Researcher: How does the starting minibinder sit on its target, uroporphyrinogen-III synthase from Sphingobium?

Target: MADPVLVLRPEPGAARTAEALRAAGFLPILYPLYEIEPVEWTSPDPAGIAALLVTSANAVRQAGPGMARFLSKPLFAVGEATATAARQAGFHSVQVGGGDIASTVPVMVAAGLGPVLHLSGTEIRAFDPAGLSILRIPVYRSAPQGSAEGLAHAVPRDRGAFALVHSPRAGVRLAELVTQEERERITIVAISEAASEACGSGWRDRVVAGAPTGQAMLAGLQMLV

Starting binder: MSEEKEKEVKKLLKEMREAIEKGDIEKAKKLFDKLDAMSDEMPPEYVDELEFLYGKLLELERR

Modelled complex:
């Protein structure tokens, strides 16, 4: 009886990882530790906003009805996926940037735009606004999911499990949800040393993938069976 | 995510885009496997680009 493999990453990666595990003869159990969810926000007066900057399709999907007030405004999307989502949501004037904020801001500066409404996630990296007047409003977050009880029930009582850990953040969350006693039945397969270290101690065993790739994580898992 | 890791992700995304444009499916698949494994640590704009390119890769494979 092969131990099952916990897939802790969110969609869409979770399904791809599960597919690869099944193809290799493993039994995946999906238990995502994070999901994207909306955060409450108050839309500013559209009259004070010249354009929008959107850095992820998540922002378009999660912003809710407050975004409808801005559909007539020019929207600058950092990439094509964000632009597609914005067009589907009803924005009529959508321009695509160069794939990140740094390549998109200069285009907006050259257009003389301001003030700019930046609909973002709660976590944002610093960037040079290059003189743009930007009002940043978070509209989504990557929220923790799962519970100690739920995770314990996902692991068969009469055997152990493997856990694929794709980030230090997932490692920290897994450590929060698994008691020291339960850890003795779970083997960590981590994408990196940092992800492995974030899981803490007490696990049945651990392996760090030779490279940060899906194939290397699978190879690490296969070495253990 | 560190500035060094972000530069690497941007470079790999550019390489994947170029591979798809040239029809180099095997190179695009290798780049996808690496980027997808790392995507939990990526800023959302790069995850979005990766999913867009993956859609293009699947379309290319069907031809």
């Amino acid at each position: 009886m092969a131990d099952p493999v916990l897939v802790l990453r969110p969609e869409p990666g979770a399904a791809r990882t599960a597919e690869a595990l099944r193809a290799a003869g493993f039994l995946p159990i999906l238990y995502p530790l994070y999901e994207i969810e909306p955060v409450e926000w108050t839309s500013p007066d559209p009259a004070g906003i010249a354009a929008l900057l959107v850095t992820s399709a998540n922002a378009v999907r999660q912003a809710g009805p407050g975004m409808a007030r801005f559909l007539s405004k020019p929207l600058f999307a950092v990439g094509e996926a964000t632009a597609t989502a914005a067009r589907q949501a009803g924005f009529h004037s959508v321009q695509v940037g160069g794939g990140d904020i740094a390549s998109t801001v200069p285009v907006m500066v050259a257009a003389g735009l301001g003030p700019v409404l930046h609909l973002s996630g709660t976590e944002i990296r610093a960037f040079d606004p290059a003189g743009l007047s930007i009002l940043r409003i978070p509209v989504y977050r990557s929220a923790p999911q799962g519970s100690a009880e739920g995770l314990a029930h996902a692991v068969p009582r009469d055997r152990g499990a493997f856990a694929l850990v794709h980030s230090p953040r997932a490692g920290v969350r897994l450590a929060e949800l698994v008691t020291q006693e339960e850890r003795e039945r779970i083997t960590i397969v981590a994408i990196s040393e940092a992800a492995s270290e974030a899981c803490g101690s007490g696990w049945r065993d651990r392996v760090v993938a030779g490279a940060p790739t899906g194939q290397a994580m699978l190879a690490g898992l296969q070495m253990l069976v | 995510m560190s500035e060094e890791k972000e530069k690497e992700v941007k470079k790999l995304l550019k390489e994947m885009r170029e591979a798809i444009e040239k029809g180099d499916i095997e190179k695009a698949k290798k780049l996808f496997d690496k980027l997808d494994a790392m995507s939990d640590e990526m800023p959302p704009e790069y995850v979005d680009e990766l999913e867009f390119l993956y859609g293009k890769l699947l379309e290319l494979e069907r031809r």

Modeller: Mostly through its second and third helices. Helix 2 runs past the target's Arg9, Arg16, Ser167 and Thr213 to Gln215, while helix 3 meets target Ser56, Glu80, Arg16 and Arg125. All structures and binding outcomes here are computer predictions, not measurements.

Researcher: What does K34H/F52L do? The binder's Lys34 rests on target Thr213, and its Phe52 on Glu80.

Modeller: Predicted binding is stronger, making this the current lead. Both keep their partners, while His34 adds target Pro212 and Leu52 adds Ala81. Closer packing may explain it, though either substitution could be responsible.

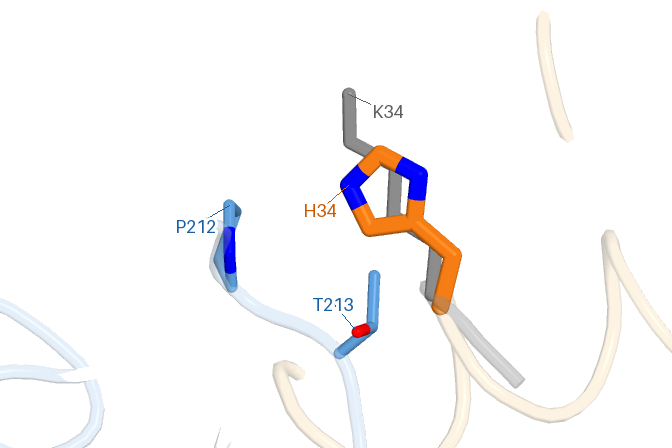
K34H beside target Pro212 and Thr213, with the old side chain gray, the new one orange and target residues blue. Each close-up shows one of several predicted models, with close polar atoms joined by dashes; the text follows the consensus of the predictions, so the two can differ.

Researcher: And H34F/A37Q? Both positions lie against target Thr213, and His34 also against Pro212.

Modeller: Computed binding falls sharply. Phe34 keeps those partners and Gln37 hydrogen-bonds to target His166, but the binder's Asp33 loses contacts with Gly214, and its Asp48 releases Thr82. The added bulk may shift helix 2.

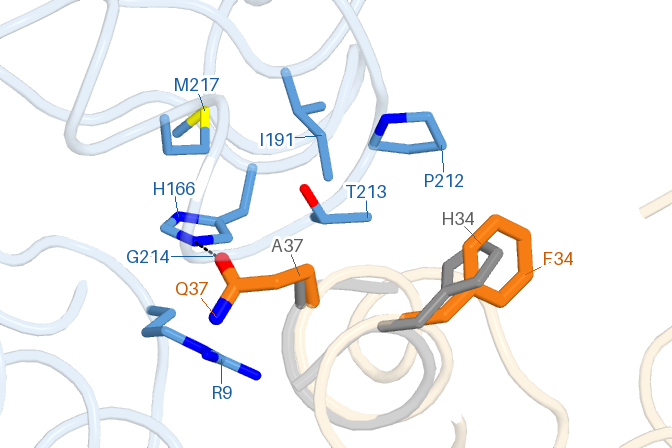
H34F/A37Q with target His166, Pro212, Thr213 and Gly214.

Researcher: What about D33N/P43S? Asp33 hydrogen-bonds to the target backbone at Gly214 and Gln215, and Pro43 leans on Arg125.

Modeller: Predicted binding is much weaker. Both new residues only graze the target. Asp33's carboxylate probably accepts backbone hydrogen bonds better than a neutral amide can, though losing the proline may also matter.

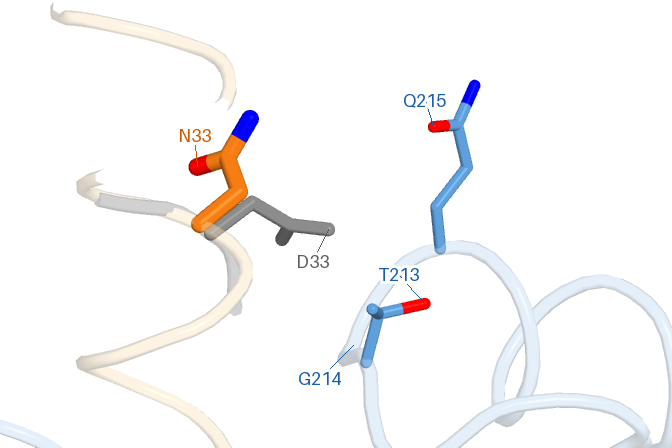
D33N with target Thr213, Gly214 and Gln215.

Researcher: In D36E/D40Y, the binder's Asp36 starts with salt bridges to target Arg9 and Arg16, and Asp40 with a hydrogen bond to Ser167. What happens?

Modeller: Computed binding goes down a long way. Glu36 keeps both bridges, while Tyr40 lies against target His166 and Ser167 without the hydrogen bond. This patch may suit short side chains.

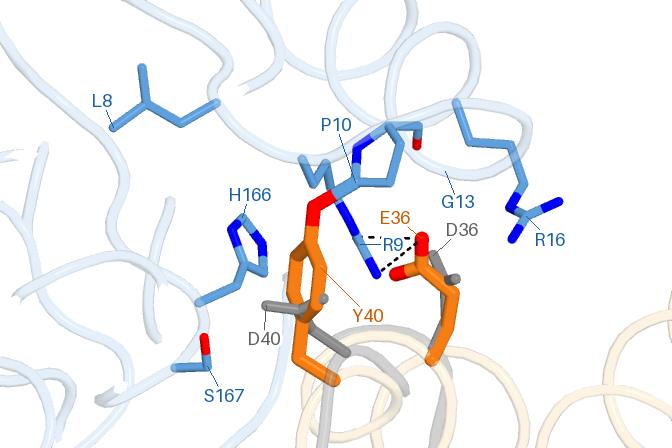
D36E/D40Y with target Arg9, Arg16, His166 and Ser167.

Researcher: How does P44I/Y54E fare? Pro44 sits on target Ser56, and Tyr54 on Arg16.

Modeller: It is predicted to bind far more weakly. Ile44 still meets Ser56. Glu54 forms a salt bridge with Arg16, but the binder's Glu51 loses its own, so the new acid may merely displace an existing partner.

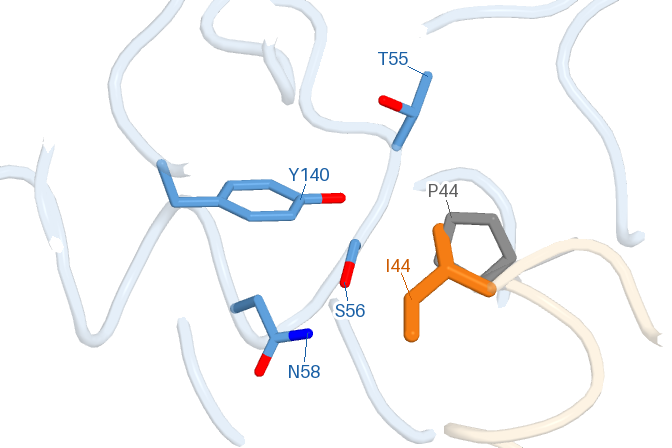
P44I with target Thr55, Ser56 and Tyr140.

Researcher: What of E51V/Y54H? Glu51 pairs with target Arg16, which Tyr54 also lies against.

Modeller: Computed binding drops steeply, and the binder has no reliable placement. New contacts cannot be read, but valine cannot replace Glu51's charge pairing, a plausible cause.

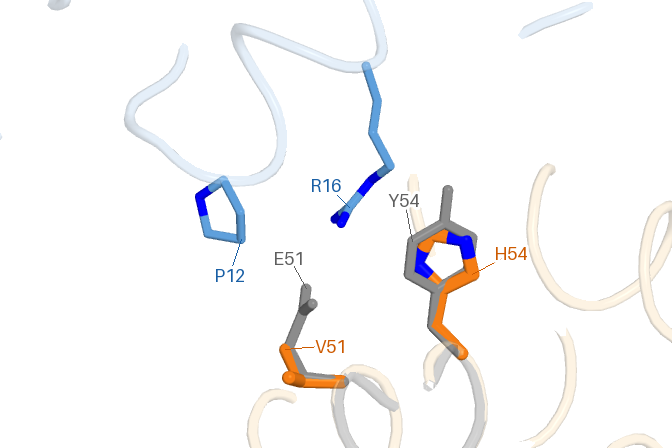
E51V/Y54H overlaid on the earlier pose, with target Pro12 and Arg16.

Researcher: And H34M/P43D, where His34 meets target Pro212 and Thr213, and Pro43 meets Arg125?

Modeller: Predicted binding is about level, so the current lead stays. Met34 keeps only Thr213. Asp43 gains a salt bridge to Arg125 as the binder's Glu45 loses one, perhaps an even trade.

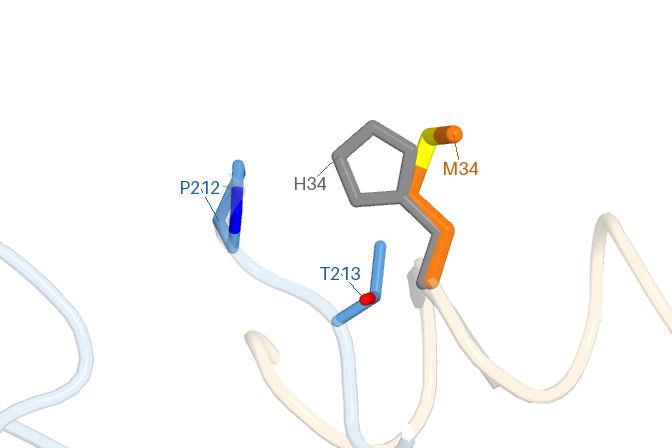
H34M with target Pro212 and Thr213.

Researcher: What comes of A37L/D48Y? Ala37 touches target Thr213, while Asp48 hydrogen-bonds to Ser56, Thr82 and the Ala57 backbone.

Modeller: A large fall in computed binding, with no dependable pose. Tyrosine probably cannot fit Asp48's polar niche, and leucine may crowd Thr213. Either could suffice.

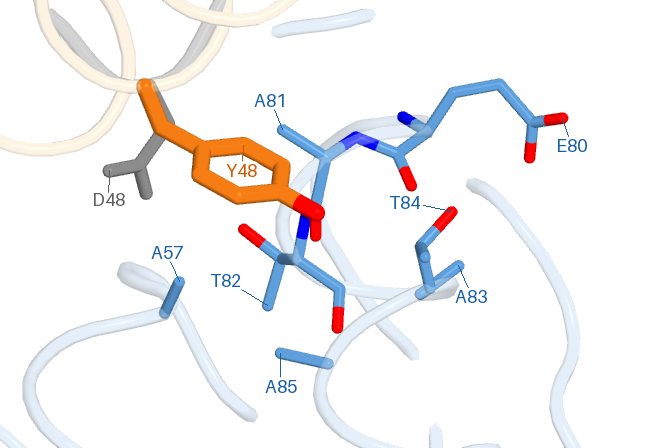
D48Y overlaid on the earlier pose, with target Ala57, Ala81 and Thr82.

Researcher: How about E41P/Y46M? Glu41 lies on target Ser167 and Pro168, and Tyr46 on Asp100.

Modeller: Predicted binding weakens greatly. Pro41 only brushes Ser167, and Met46 finds no lasting partner. Proline lacks a backbone NH and may distort the end of helix 2.

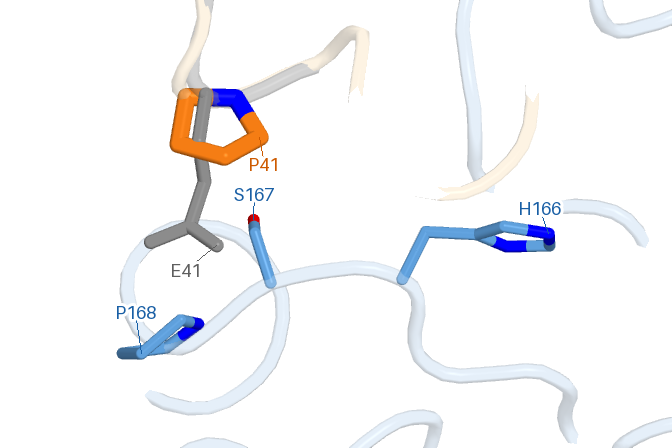
E41P with target His166, Ser167 and Pro168.

Researcher: What does E51I/Y54L do to the acid and ring that meet target Arg16?

Modeller: Computed binding goes far down, and the pose is too uncertain to show contacts. Aliphatic side chains offer arginine neither an opposite charge nor an aromatic face, which may be why.

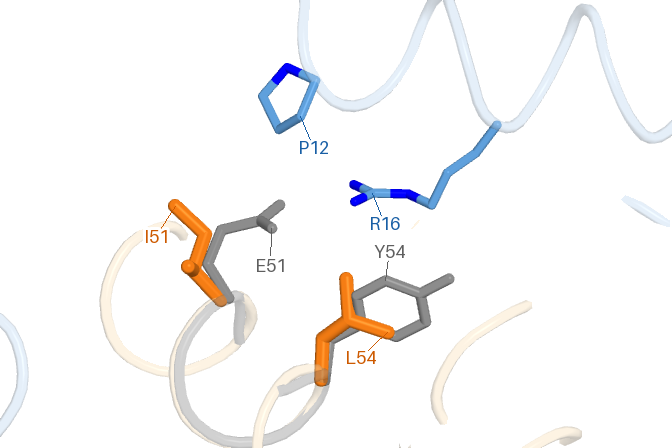
E51I/Y54L overlaid on the earlier pose, with target Pro12 and Arg16.

Researcher: And E45V/D48N? Glu45 pairs with target Arg125, and Asp48 bonds to Ser56, Ala57 and Thr82.

Modeller: Predicted binding is much weaker, with no trustworthy placement. Glu45's bridge disappeared at little apparent cost in H34M/P43D, so I suspect Asp48's lost charge, although Asp43 supplied a replacement bridge there.

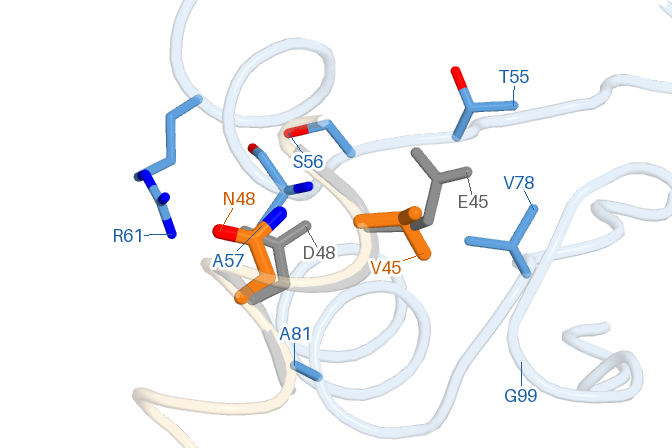
E45V/D48N overlaid on the earlier pose, with target Ser56, Ala57 and Val78.

Researcher: What happens with E6D/E41V? Glu6 forms a salt bridge with target Arg125, and Glu41 touches Ser167 and Pro168.

Modeller: Computed binding hardly moves, and the current lead stands. Asp6 preserves the bridge and Val41 still meets Ser167, suggesting that position 41 needs no charge.

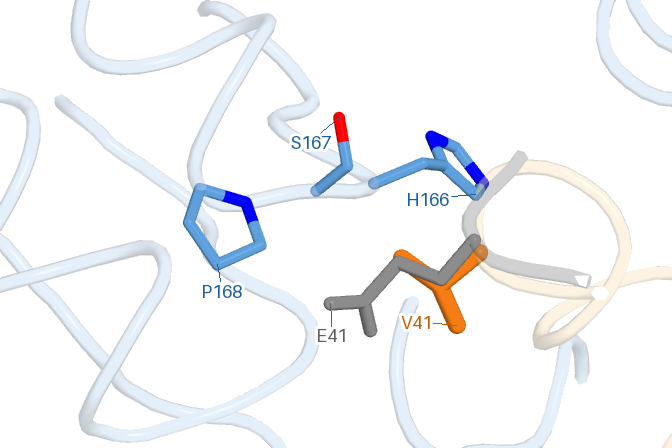
E41V with target His166, Ser167 and Pro168.

Researcher: How does H34Y/E51K turn out? His34 rests on target Pro212 and Thr213, and Glu51 pairs with Arg16.

Modeller: Down goes computed binding, by a wide margin. Lys51 gives up the bridge and approaches target Arg61, probably causing repulsion. Tyr34 keeps its partners, but the binder's Asp33 loses contacts with Gly214, as it did alongside Phe34.

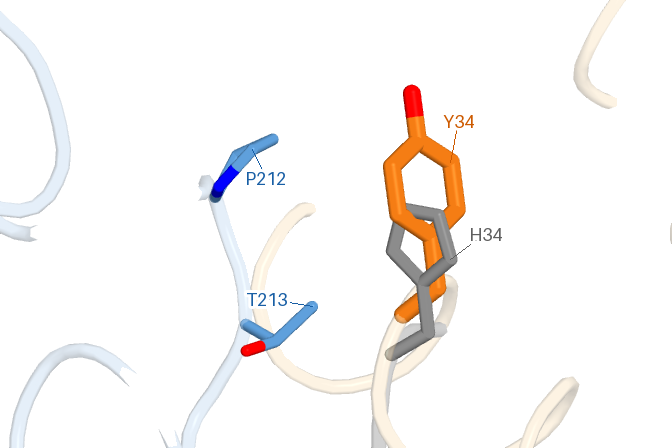
H34Y with target Pro212 and Thr213.

Researcher: What about D40E/Y54F, given Asp40's hydrogen bond to target Ser167 and Tyr54's contact with Arg16?

Modeller: Predicted binding is far weaker. Both interactions survive, and Glu40 also reaches target Arg9, Pro10 and His166. The binder's Asp48 loses its bond to Thr82, but the contacts don't clearly explain so large a drop.

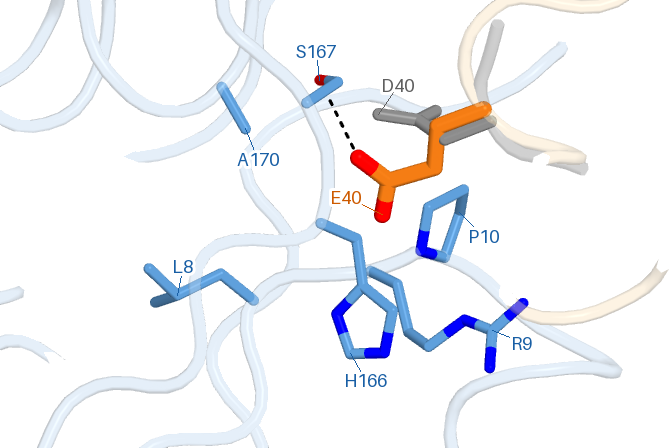
D40E with target Arg9, Pro10, His166 and Ser167.

Researcher: And F32Y/E49Q? Phe32 lies against target Arg16, while Glu49 just skims Ala81.

Modeller: Computed binding declines sharply. Tyr32 hydrogen-bonds to Arg16 and Gln49 to the target's Gly99 backbone, while the binder's Asp33 loses its backbone bond to Gly214. The new bonds may not repay the cost of stripping water from polar groups.

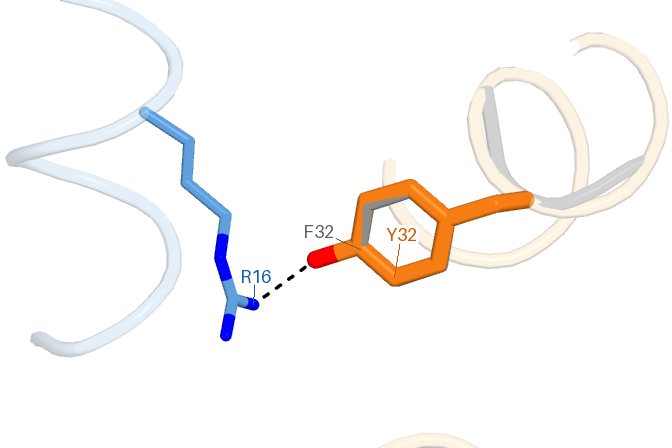
F32Y with target Arg16.

Researcher: What does M38I/Y46D do? Met38 lightly brushes target Ile191 and Pro212, and Tyr46 rests on Asp100.

Modeller: Computed binding goes up, and this mutant becomes the current lead. Ile38 remains peripheral and Asp46 has no stable partner, but the binder's His34 gains a hydrogen bond to the Pro212 backbone. Helix 2 may sit better, though neither substitution can be credited alone.

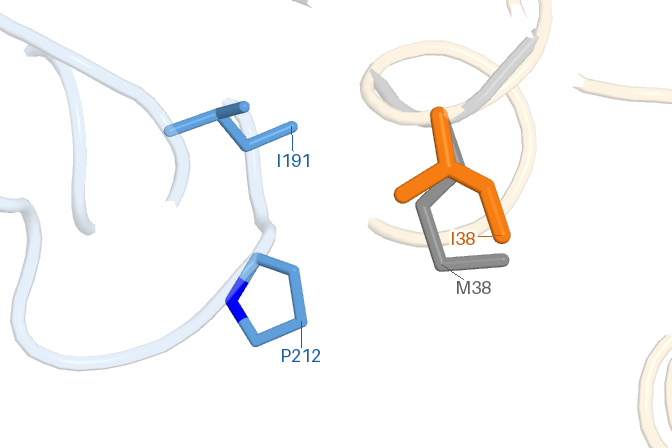
M38I with target Ile191 and Pro212.

Researcher: How does F32Y/E41P fare on that design? Phe32 touches target Arg16, and Glu41 touches Ser167.

Modeller: Predicted binding is weaker. Both new residues make only glancing contact, although the binder's Asp40 gains bonds to target Ser167 and Arg169. Each substitution appeared in an earlier weakened mutant, so both are suspect.

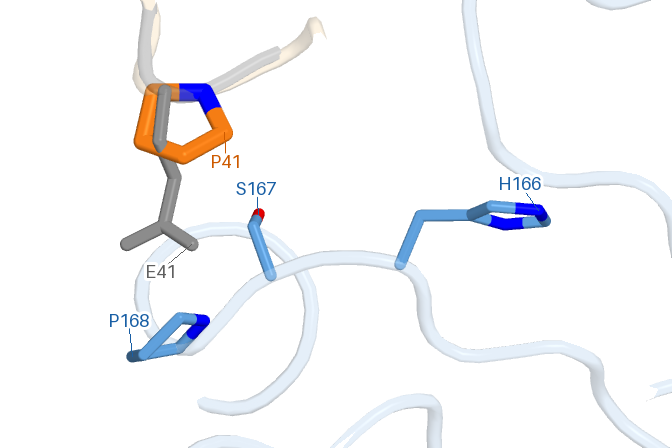
E41P with target His166, Ser167 and Pro168.

Researcher: Which design comes out best overall?

Modeller: The one carrying K34H/M38I/Y46D/F52L, with a confidently modelled interface and far stronger predicted binding than the start.

Final binder: MSEEKEKEVKKLLKEMREAIEKGDIEKAKKLFDHLDAISDEMPPEDVDELELLYGKLLELERR

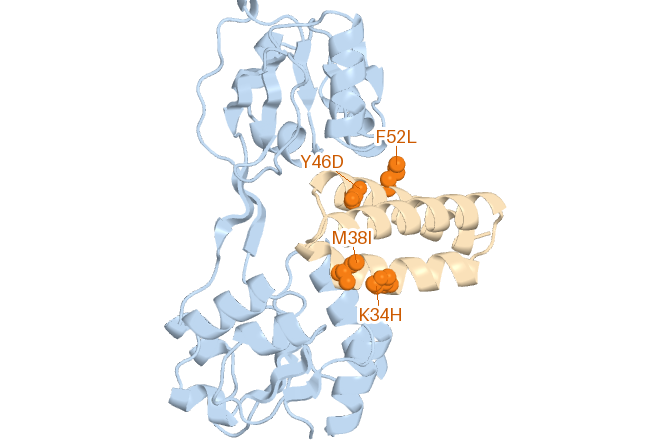
The final complex, with the target pale blue, the binder pale orange and side chains changed from the start as orange spheres.

Researcher: So what does this target want from a binder?

Modeller: The predictions favor well-placed acids. On the binder, Asp33 bonds to the Gly214 and Gln215 backbone, Asp48 to Ser56, Ala57 and Thr82, Asp36 to Arg9 and Arg16, and Glu51 to Arg16. Acids also serve target Arg125, with more freedom in placement.

Around these, they favor Phe32 and Tyr54 against Arg16, a small Ala37 on Thr213, His34 beside Pro212 and Leu52 on Glu80 and Ala81. Ile38 and Asp46 belong to the best combination despite little direct contact, and Asp6, Met34, Val41 and Asp43 appear tolerated.

They disfavor removing the acids at 33, 48 or 51, enlarging 36, 37 or 40, phenylalanine or tyrosine at 34, tyrosine at 32, proline at 41 and replacing Tyr54. Substitutions came in pairs, so each preference is an inference, and extra contacts often accompanied weaker predicted binding.